Scientist: The target is the lineage-specific thermal regulator protein from Euryarchaeota, possibly a single domain of it: MPLERLKKKLTTEVLWIYILSLLSRKSMYAYEVKAEIEKNFSFAPARITSYIVLYNLEKGGYVTSEWEDSENGRPNRKYYIITDSGKKLLKEGKSFINLVVSKIG

The starting antibody Fv, with VH and VL each numbered sequentially, is: VH: QVQLVQSGAEVKKPGASVKVSCKASGYTFTDFPINWMRQAPGQGLEWMGWIMVVIRYTKYADKFQGRVTFTLDTSISTAYMELSRLRSDDTAVYYCARDGRSNYAFAYWGQGTLVTVSS VL: DVVMTQSPLSLPVTLGQPASISCRSSQSVLDGAGNSQLHWYLQKPGQSPQLLIYKASKRASGVPDRFSGSGSGTDFTLKISRVEAEDVGVYYCMQSLHEPLTFGQGTKLEIK

Co-folded model of the target and the binder:
């Protein structure tokens, strides 16, 4: 089904742009990403995909992570912050999508 | 207190396989990936790959792709590294390690497992 | 693969004197957040490596302040202001920006 393939290609397979969009607004824990994608963009990525994309974004320098300390001996939690490089990539990605749409007409 | 305790030394013949265990304690096992390194006698350190424990996703260095497998038993907070079709140049001390509070810096190492491959 | 080159490979030092170890990467290890993904380890005789410095200049927990790291991008230095007997071992730099992760060949520090 061509439309279903298009939806998949523009959502789950380019999840990084949606994650950068969320992180440009606030930092997040990895476990929140799936729910925030569903809430803000109306599609549900696999949980495994969200973790892999965050890992690759950090390896590329587009996000960074910090640990939230627990003063009470509770488990620490890792949260992600967009970098200046990530903001630039987000802007470039949005510009490319707009160009494609305009060319298709 | 974070600890990584590895299984004991092994002697293997060429062509065999070895499985090294790494038992974690002192933290939530699924919060951090486990990395594997090795060090041949008198040589430097070599990264073999890692496993993202939370989702069981593995990445192997190209040199070991096809011969190494990382697995987990989360019920006992243990990671495993299995290396197959052993050769004499696989003789090394094998280490598991975990990132510290700063990603990609290994703050915690197992004690090492000597694997000797000889005929 | 990113090649990490250490200098010197052997470093005899008089107890109480300073020591300096150089590490150079074949590619930049500077990430998009402005951090150099370059870490230093000490492997004491018969022991596992222990983390000394991460992200070029940050001391790991419990590491004495006589250890310091500097540099950015491709050129890095580990300094020990006053060498003590417990500092004997092999020092490794490691880069973690590019896969595969790669280590320098090691610098063996010995007391004269």
């Amino acid at each position: 089904m061509p439309l279903e393939r298009l939806k998949k290609k523009l959502t789950t397979e380019v999840l990084w742009i949606y994650i950068l969009s969320l992180l440009s607004r606030k930092s997040m824990y990895a476990y929140e990403v799936k729910a925030e994608i569903e809430k803000n963009f109306s599609f549900a990525p696999a949980r495994i995909t969200s973790y892999i994309v965050l890992y690759n974004l950090e390896k590329g320098g587009y996000v960074t992570s910090e640990w939230e300390d627990s003063e009470n001996g509770r488990p620490n939690r890792k949260y992600y912050i967009i970098t200046d490089s990530g903001k630039k990539l987000l802007k470039e990605g949005k510009s490319f999508i707009n160009l494609v749409v305009s060319k298709i007409g | 207190q974070v600890q990584l305790v590895q299984s004991g030394a092994e002697v293997k013949k060429p062509g065999a396989s070895v499985k090294v265990s790494c038992k974690a304690s002192g933290y939530t096992f699924t919060d951090f990936p486990i990395n594997w390194m090795r060090q041949a006698p008198g040589q430097g350190l070599e990264w073999m790959g890692w496993i993202m424990v939370v989702i069981r996703y593995t990445k192997y260095a190209d040199k070991f792709q096809g011969r190494v497998t990382f697995t987990l038993d989360t019920s006992i907070s243990t990671a495993y590294m299995e290396l197959s079709r052993l050769r004499s140049d696989d003789t090394a001390v094998y280490y598991c390690a975990r990132d510290g509070r700063s990603n990609y810096a290994f703050a915690y190492w197992g004690q090492g497992t000597l694997v000797t491959v000889s005929s | 693969d990113v090649v990490m080159t250490q200098s010197p490979l052997s470093l005899p030092v008089t107890l109480g004197q300073p020591a300096s170890i150089s590490c150079r990467s074949s590619q930049s290890v500077l990430d998009g957040a402005g951090n150099s993904q370059l870490h230093w380890y000490l492997q004491k005789p018969g022991q596992s490596p222990q983390l000394l410095i991460y992200k070029a200049s940050k001391r790991a927990s419990g590491v004495p302040d006589r250890f310091s790291g500097s540099g950015s991008g491709t050129d890095f230095t580990l300094k020990i202001s006053r060498v003590e007997a417990e500092d004997v071992g092999v020092y490794y730099c490691m880069q973690s920006l590019h896969e595969p992760l790669t280590f320098g060949q090691g610098t063996k520090l010995e007391i004269k």

All structures and outcomes here are model predictions, not experimental findings.

What's the binding verdict on the first trial, VH p.Tyr104Phe?

Colleague: Favorable: stronger predicted binding. This CDR-H3 tyrosine lies against target Glu58 and Lys59 and hydrogen-bonds to the glutamate. Phenylalanine gives up that bond, keeps both neighbors and also meets target Tyr55, suggesting that ring packing is worth more here than the hydroxyl. This variant becomes the template, the design that further replacements build on.

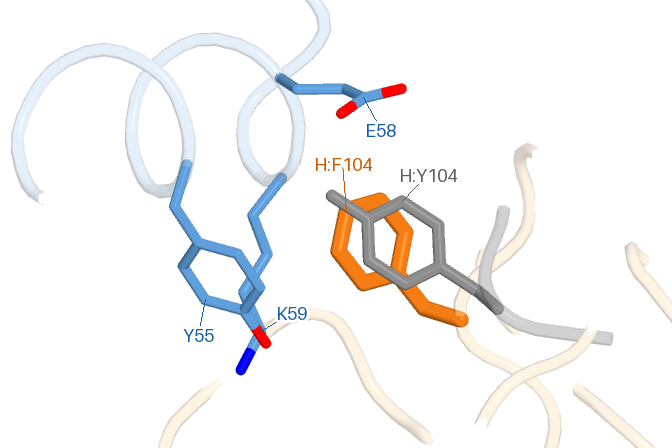
VH p.Tyr104Phe, with the old side chain in gray, the new one in orange, and target Tyr55, Glu58 and Lys59 in blue. In every panel, a dashed line is a polar contact in that particular model; only those that persist from model to model count as bonds in the text.

Scientist: Is the VH p.Arg101Tyr variant going to bind the target worse?

Colleague: Yes, worse, by prediction. The arginine, in CDR-H3, rests on target Trp67 and forms a salt bridge with target Asp69. Tyrosine has no charge to offer and only grazes the tryptophan. VH Asp31 also loses contact with target Trp67, as does VL Ala33 with target Gly61. The template keeps its arginine.

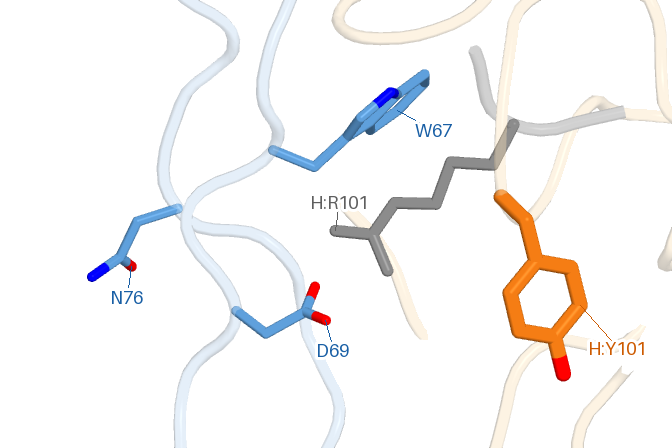
VH p.Arg101Tyr beside target Trp67, Asp69 and Asn76.

Scientist: Could VH p.Phe104His boost binding to the target?

Colleague: No, it is predicted to reduce binding sharply. Phenylalanine sits against target Tyr55, Glu58 and Lys59, whereas the histidine variant cannot be placed reliably on the target. A smaller, more polar ring may suit that surface poorly. The template is unchanged.

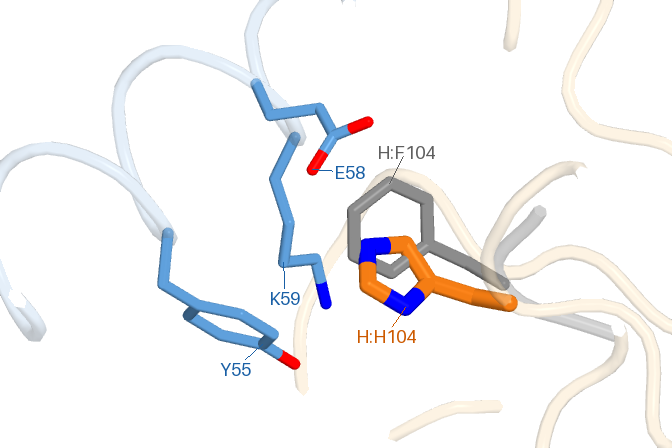
VH p.Phe104His with target Tyr55, Glu58 and Lys59.

Scientist: Good or bad for binding: VH p.Met52Asn with VH p.Phe104Leu?

Colleague: Very bad, the prediction says. In the template, the CDR-H2 methionine touches target Tyr51 and Tyr55, and the phenylalanine shares that second tyrosine. Asparagine is shorter and polar, and leucine lacks a flat ring, so both could erode the packing. The variant has no dependable binding arrangement, and I can't divide the blame. Neither replacement is kept.

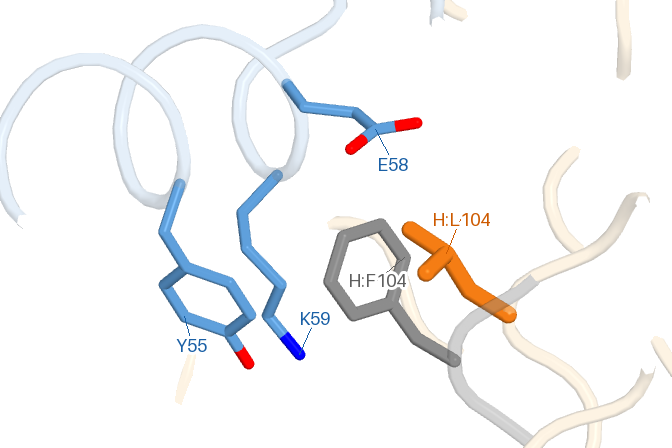
VH p.Phe104Leu near target Tyr55, Glu58 and Lys59.

Scientist: Does VH p.Arg101Gly make this binder stickier to the target?

Colleague: No, far less sticky as modelled, with no trustworthy placement on the target. Glycine has no side chain to cover target Trp67 or pair with target Asp69, and it may loosen CDR-H3 too. With tyrosine also falling short, arginine's combination of reach and charge seems to matter. It stays in the template.

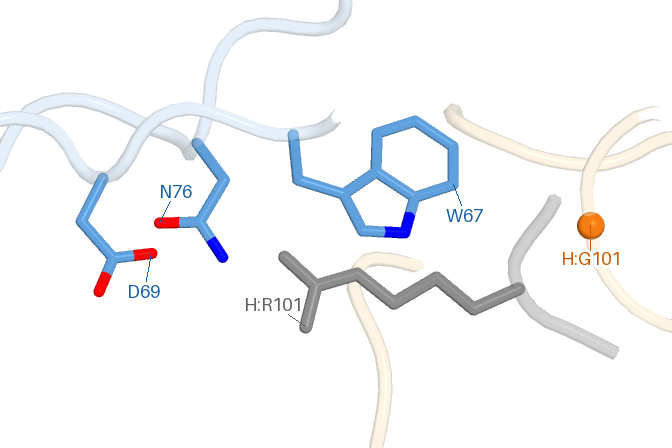
VH p.Arg101Gly with target Trp67, Asp69 and Asn76.

Scientist: What's the verdict on VH p.Pro33Tyr together with VH p.Tyr57Trp?

Colleague: Indifferent: no real change in predicted binding. In CDR-H1, the proline skims target Tyr55, and tyrosine makes similarly faint contact with target Tyr55 and Lys78. In CDR-H2, tryptophan keeps the old contact with target Ile52 and adds target Tyr55.

The binder also shifts. VH Asn103 gains hydrogen bonds to target Glu58 and Lys78, and the VL Leu97 backbone gains one to target Lys59. However, VH Phe104 comes away from target Glu58 and Lys59, and VL Gly32 loses its backbone bond to target Gly60. The gains and losses may cancel, and the template stands.

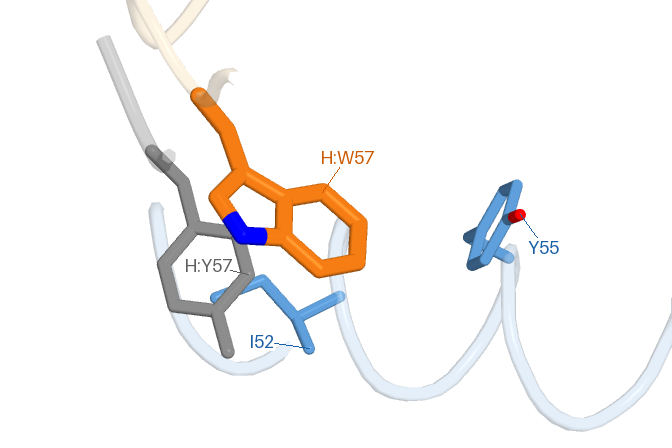
VH p.Tyr57Trp beside target Ile52 and Tyr55.

Scientist: Will a variant with VH p.Trp50Leu and VH p.Val54Glu bind worse?

Colleague: No, it is expected to bind better. Both positions are in CDR-H2. Leucine retains little of tryptophan's contact with target Tyr55, while glutamate keeps valine's contact with target Tyr51 and adds a salt bridge to target Arg47. That charge pair is a plausible contributor, but this trial doesn't separate the replacements. Both enter the template.

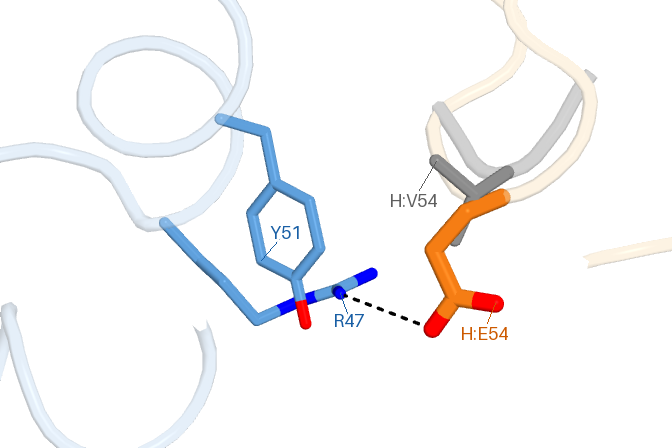
VH p.Val54Glu with target Arg47 and Tyr51.

Scientist: Could VL p.Glu99Gln strengthen the binder's hold?

Colleague: No, predicted binding falls steeply. This CDR-L3 glutamate makes a salt bridge with target Lys59, and with glutamine no convincing complex emerges. Since the two side chains are nearly the same size, the lost negative charge is the likely cause. The template retains glutamate.

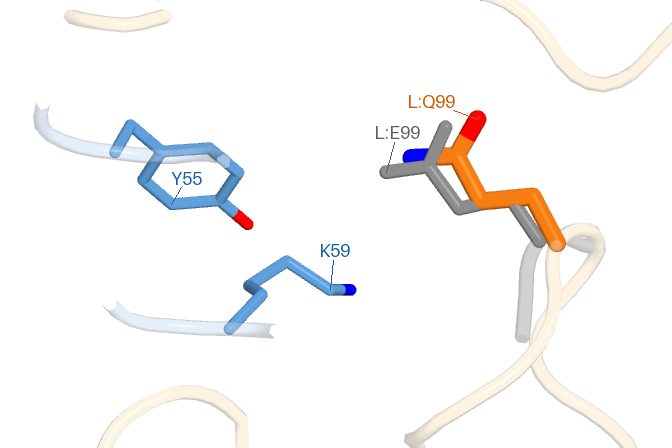
VL p.Glu99Gln, overlaid on the template's pose, with target Tyr55 and Lys59.

Scientist: Good or bad for binding: VL p.Gly32Ala?

Colleague: Good, as computed. The backbone of this CDR-L1 glycine hydrogen-bonds to target Ser85 and to the backbone of target Gly60. Alanine loses the first bond, keeps the second and settles against target Tyr62, while VL Asp31 gains contact with target Gly60. The added methyl group probably gives the loop a closer fit. It joins the template.

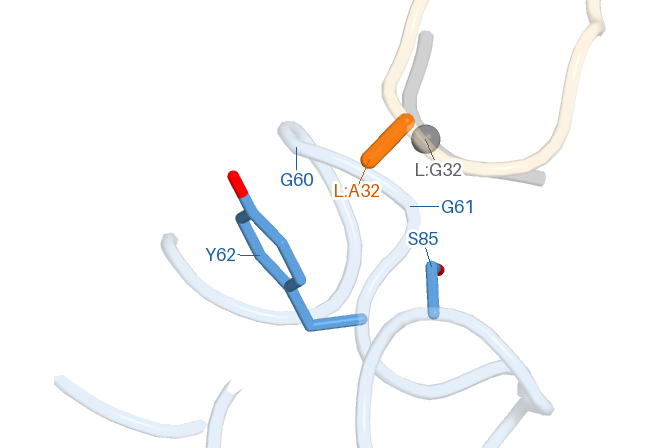
VL p.Gly32Ala among target Gly60, Gly61, Tyr62 and Ser85.

Scientist: Do VH p.Glu54Lys and VL p.Ala33Leu make the binder stickier?

Colleague: No, less sticky in the prediction. Lysine still touches target Tyr51, but it loses the salt bridge and brings a like charge near target Arg47. In CDR-L1, leucine extends alanine's contact with target Gly61 to target Thr64 and Thr83.

Elsewhere, the VH Arg101 backbone bonds to target Trp67, and VL Ala32 picks up target Gly61 and Ser85. Against that, VH Ser102 loses its hydrogen bonding to target Ser65, and VL Asp31 leaves target Gly60. Either charge repulsion or the bulkier leucine could be responsible, and neither replacement is carried forward.

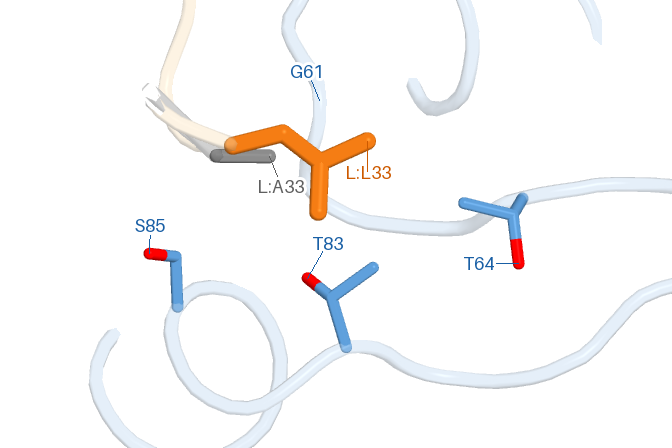
VL p.Ala33Leu with target Gly61, Thr64, Thr83 and Ser85.

Scientist: What's the binding verdict on VH p.Phe104Tyr plus VL p.Ala33Thr?

Colleague: Unfavorable: much weaker predicted binding. Tyrosine keeps the ring's contacts with target Tyr55, Glu58 and Lys59 and restores the hydrogen bond to the glutamate. Threonine keeps target Gly61 and adds target Thr83. VH Glu54 gains a hydrogen bond to target Tyr51, and VL Ala32 again picks up target Gly61 and Ser85, but VH Ile55 loses target Ile52 and VL Asp31 loses target Gly60.

The direction agrees with the first trial, though these contacts don't explain so large a drop, and threonine's share is unknown. The template stays as it is.

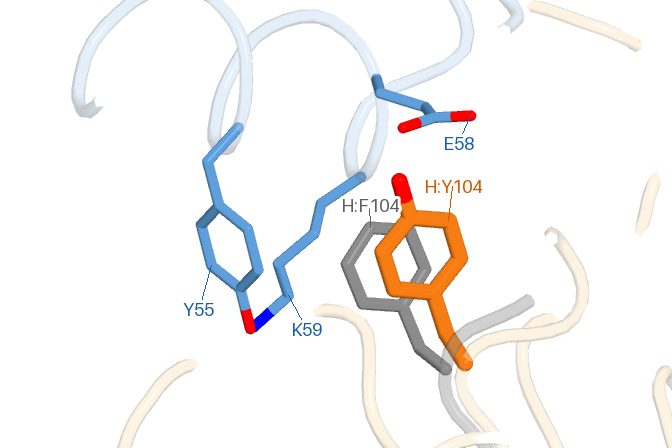
VH p.Phe104Tyr beside target Tyr55, Glu58 and Lys59.

Scientist: Is VH p.Glu54Tyr going to make binding worse?

Colleague: No, the two are predicted to bind about equally. Tyrosine holds on to target Tyr51 but gives up the salt bridge to target Arg47. The bridge therefore looks dispensable, perhaps because an aromatic ring compensates through packing. Glutamate remains in the template.

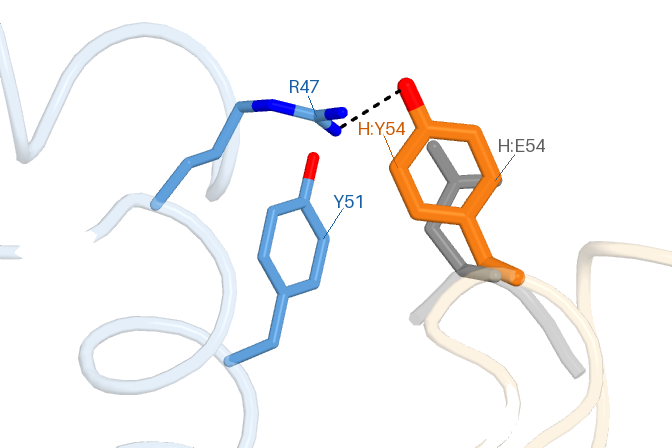
VH p.Glu54Tyr near target Arg47 and Tyr51.

Scientist: Could VH p.Asp99Pro with VL p.Leu97Tyr boost binding?

Colleague: Yes, the prediction is that it does. Neither aspartate nor proline at this CDR-H3 position has a lasting contact with the target. In CDR-L3, leucine just brushes target Lys59, and tyrosine brushes target Lys59 and Gly60. Such light contacts don't account for the gain. Proline might steady its loop, but that is conjecture, and neither replacement is tested alone. The template takes both.

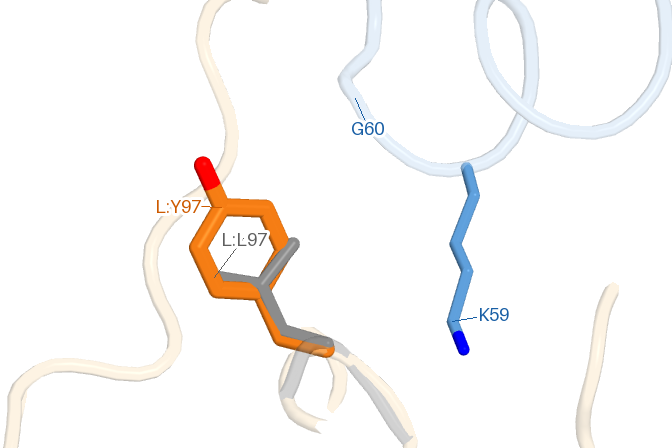
VL p.Leu97Tyr with target Lys59 and Gly60.

Scientist: Good or bad for binding: VH p.Phe104Leu with VL p.Glu99Asp?

Colleague: Bad, by a wide predicted margin. Leucine touches target Lys59 but loses phenylalanine's contacts with target Tyr55 and Glu58. Aspartate, though shorter than glutamate, preserves the salt bridge to target Lys59. The VH Arg101 backbone gains a hydrogen bond to target Trp67, while VH Ser102 loses one to target Ser65. The missing ring is a plausible cause, although the shorter acid may contribute. The template takes neither.

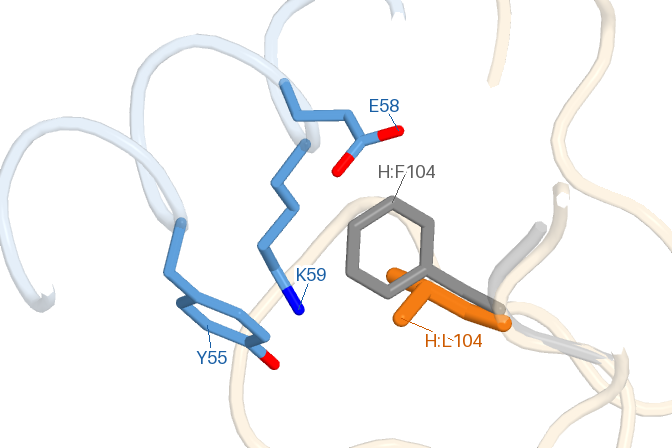
VH p.Phe104Leu alongside target Tyr55, Glu58 and Lys59.

Scientist: Does pairing VH p.Glu54Lys with VH p.Phe104His make the binder stickier?

Colleague: No, it is modelled as less sticky. Lysine keeps target Tyr51 but forfeits the bridge to target Arg47. Histidine keeps target Tyr55 and Lys59 but no longer lies against target Glu58, and VH Ser102 loses a hydrogen bond to target Ser65. Histidine's poor showing on its own makes it a suspect, though either replacement could matter here. Both are dropped.

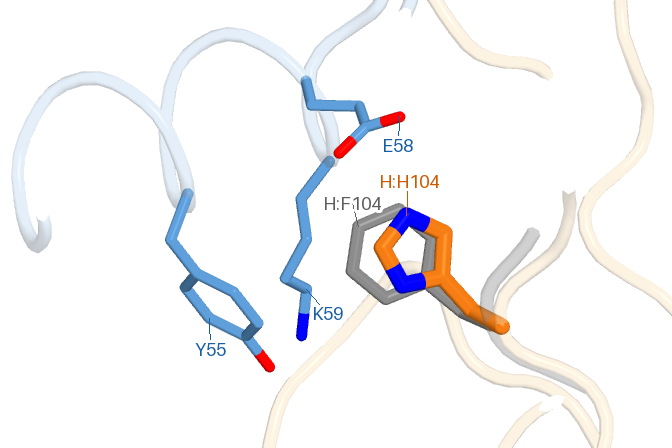
VH p.Phe104His near target Tyr55, Glu58 and Lys59.

Scientist: Which design comes out best overall?

Colleague: The current template, which carries VH p.Trp50Leu, p.Val54Glu, p.Asp99Pro and p.Tyr104Phe, along with VL p.Gly32Ala and p.Leu97Tyr. It is predicted to bind far better than the starting design, and its interface is modelled with confidence.

Its sequence is: VH: QVQLVQSGAEVKKPGASVKVSCKASGYTFTDFPINWMRQAPGQGLEWMGLIMVEIRYTKYADKFQGRVTFTLDTSISTAYMELSRLRSDDTAVYYCARPGRSNFAFAYWGQGTLVTVSS VL: DVVMTQSPLSLPVTLGQPASISCRSSQSVLDAAGNSQLHWYLQKPGQSPQLLIYKASKRASGVPDRFSGSGSGTDFTLKISRVEAEDVGVYYCMQSYHEPLTFGQGTKLEIK

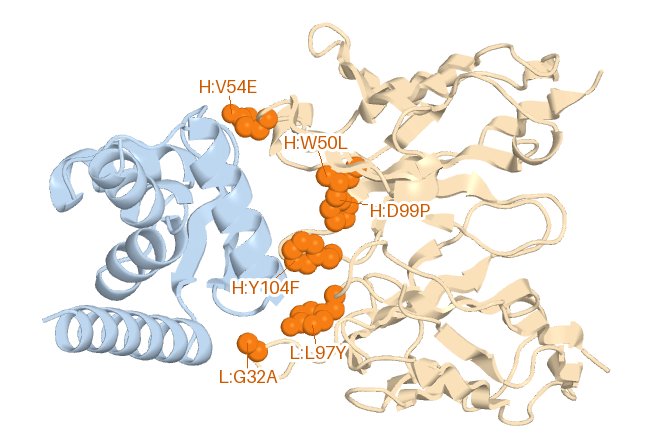
The whole final complex, with the target in pale blue, the binder in pale orange and the side chains that differ from the start as orange spheres.

Scientist: So what does this target want from a binder?

Colleague: The predictions most clearly favor a nonpolar aromatic ring and complementary charges. VH Phe104 covers target Tyr55, Glu58 and Lys59. VH Arg101 supplies a long, positive side chain for target Trp67 and Asp69, and VL Glu99 a negative one for target Lys59.

Around these, VH Met52, Ile55 and Tyr57 lay largely hydrophobic side chains along the target helix bearing Ile48, Tyr51, Ile52 and Tyr55. VH Asp31 and Phe32 meet target Trp67, and VH Ser102 hydrogen-bonds to target Ser65. At VH position 54, glutamate and tyrosine serve about equally. Near target Gly60, Gly61 and Tyr62, the predictions favor alanine at VL positions 32 and 33. They also favor VH Pro99 and VL Tyr97 as a pair, for reasons the contacts leave open.

They argue against removing the charge from VH Arg101 or VL Glu99, and against more polar rings at VH position 104. Leucine there, asparagine at VH position 52, lysine at VH position 54 and larger residues at VL position 33 also look risky, though each appears only alongside another replacement. An extra hydrogen bond or contact is not enough by itself to expect stronger binding.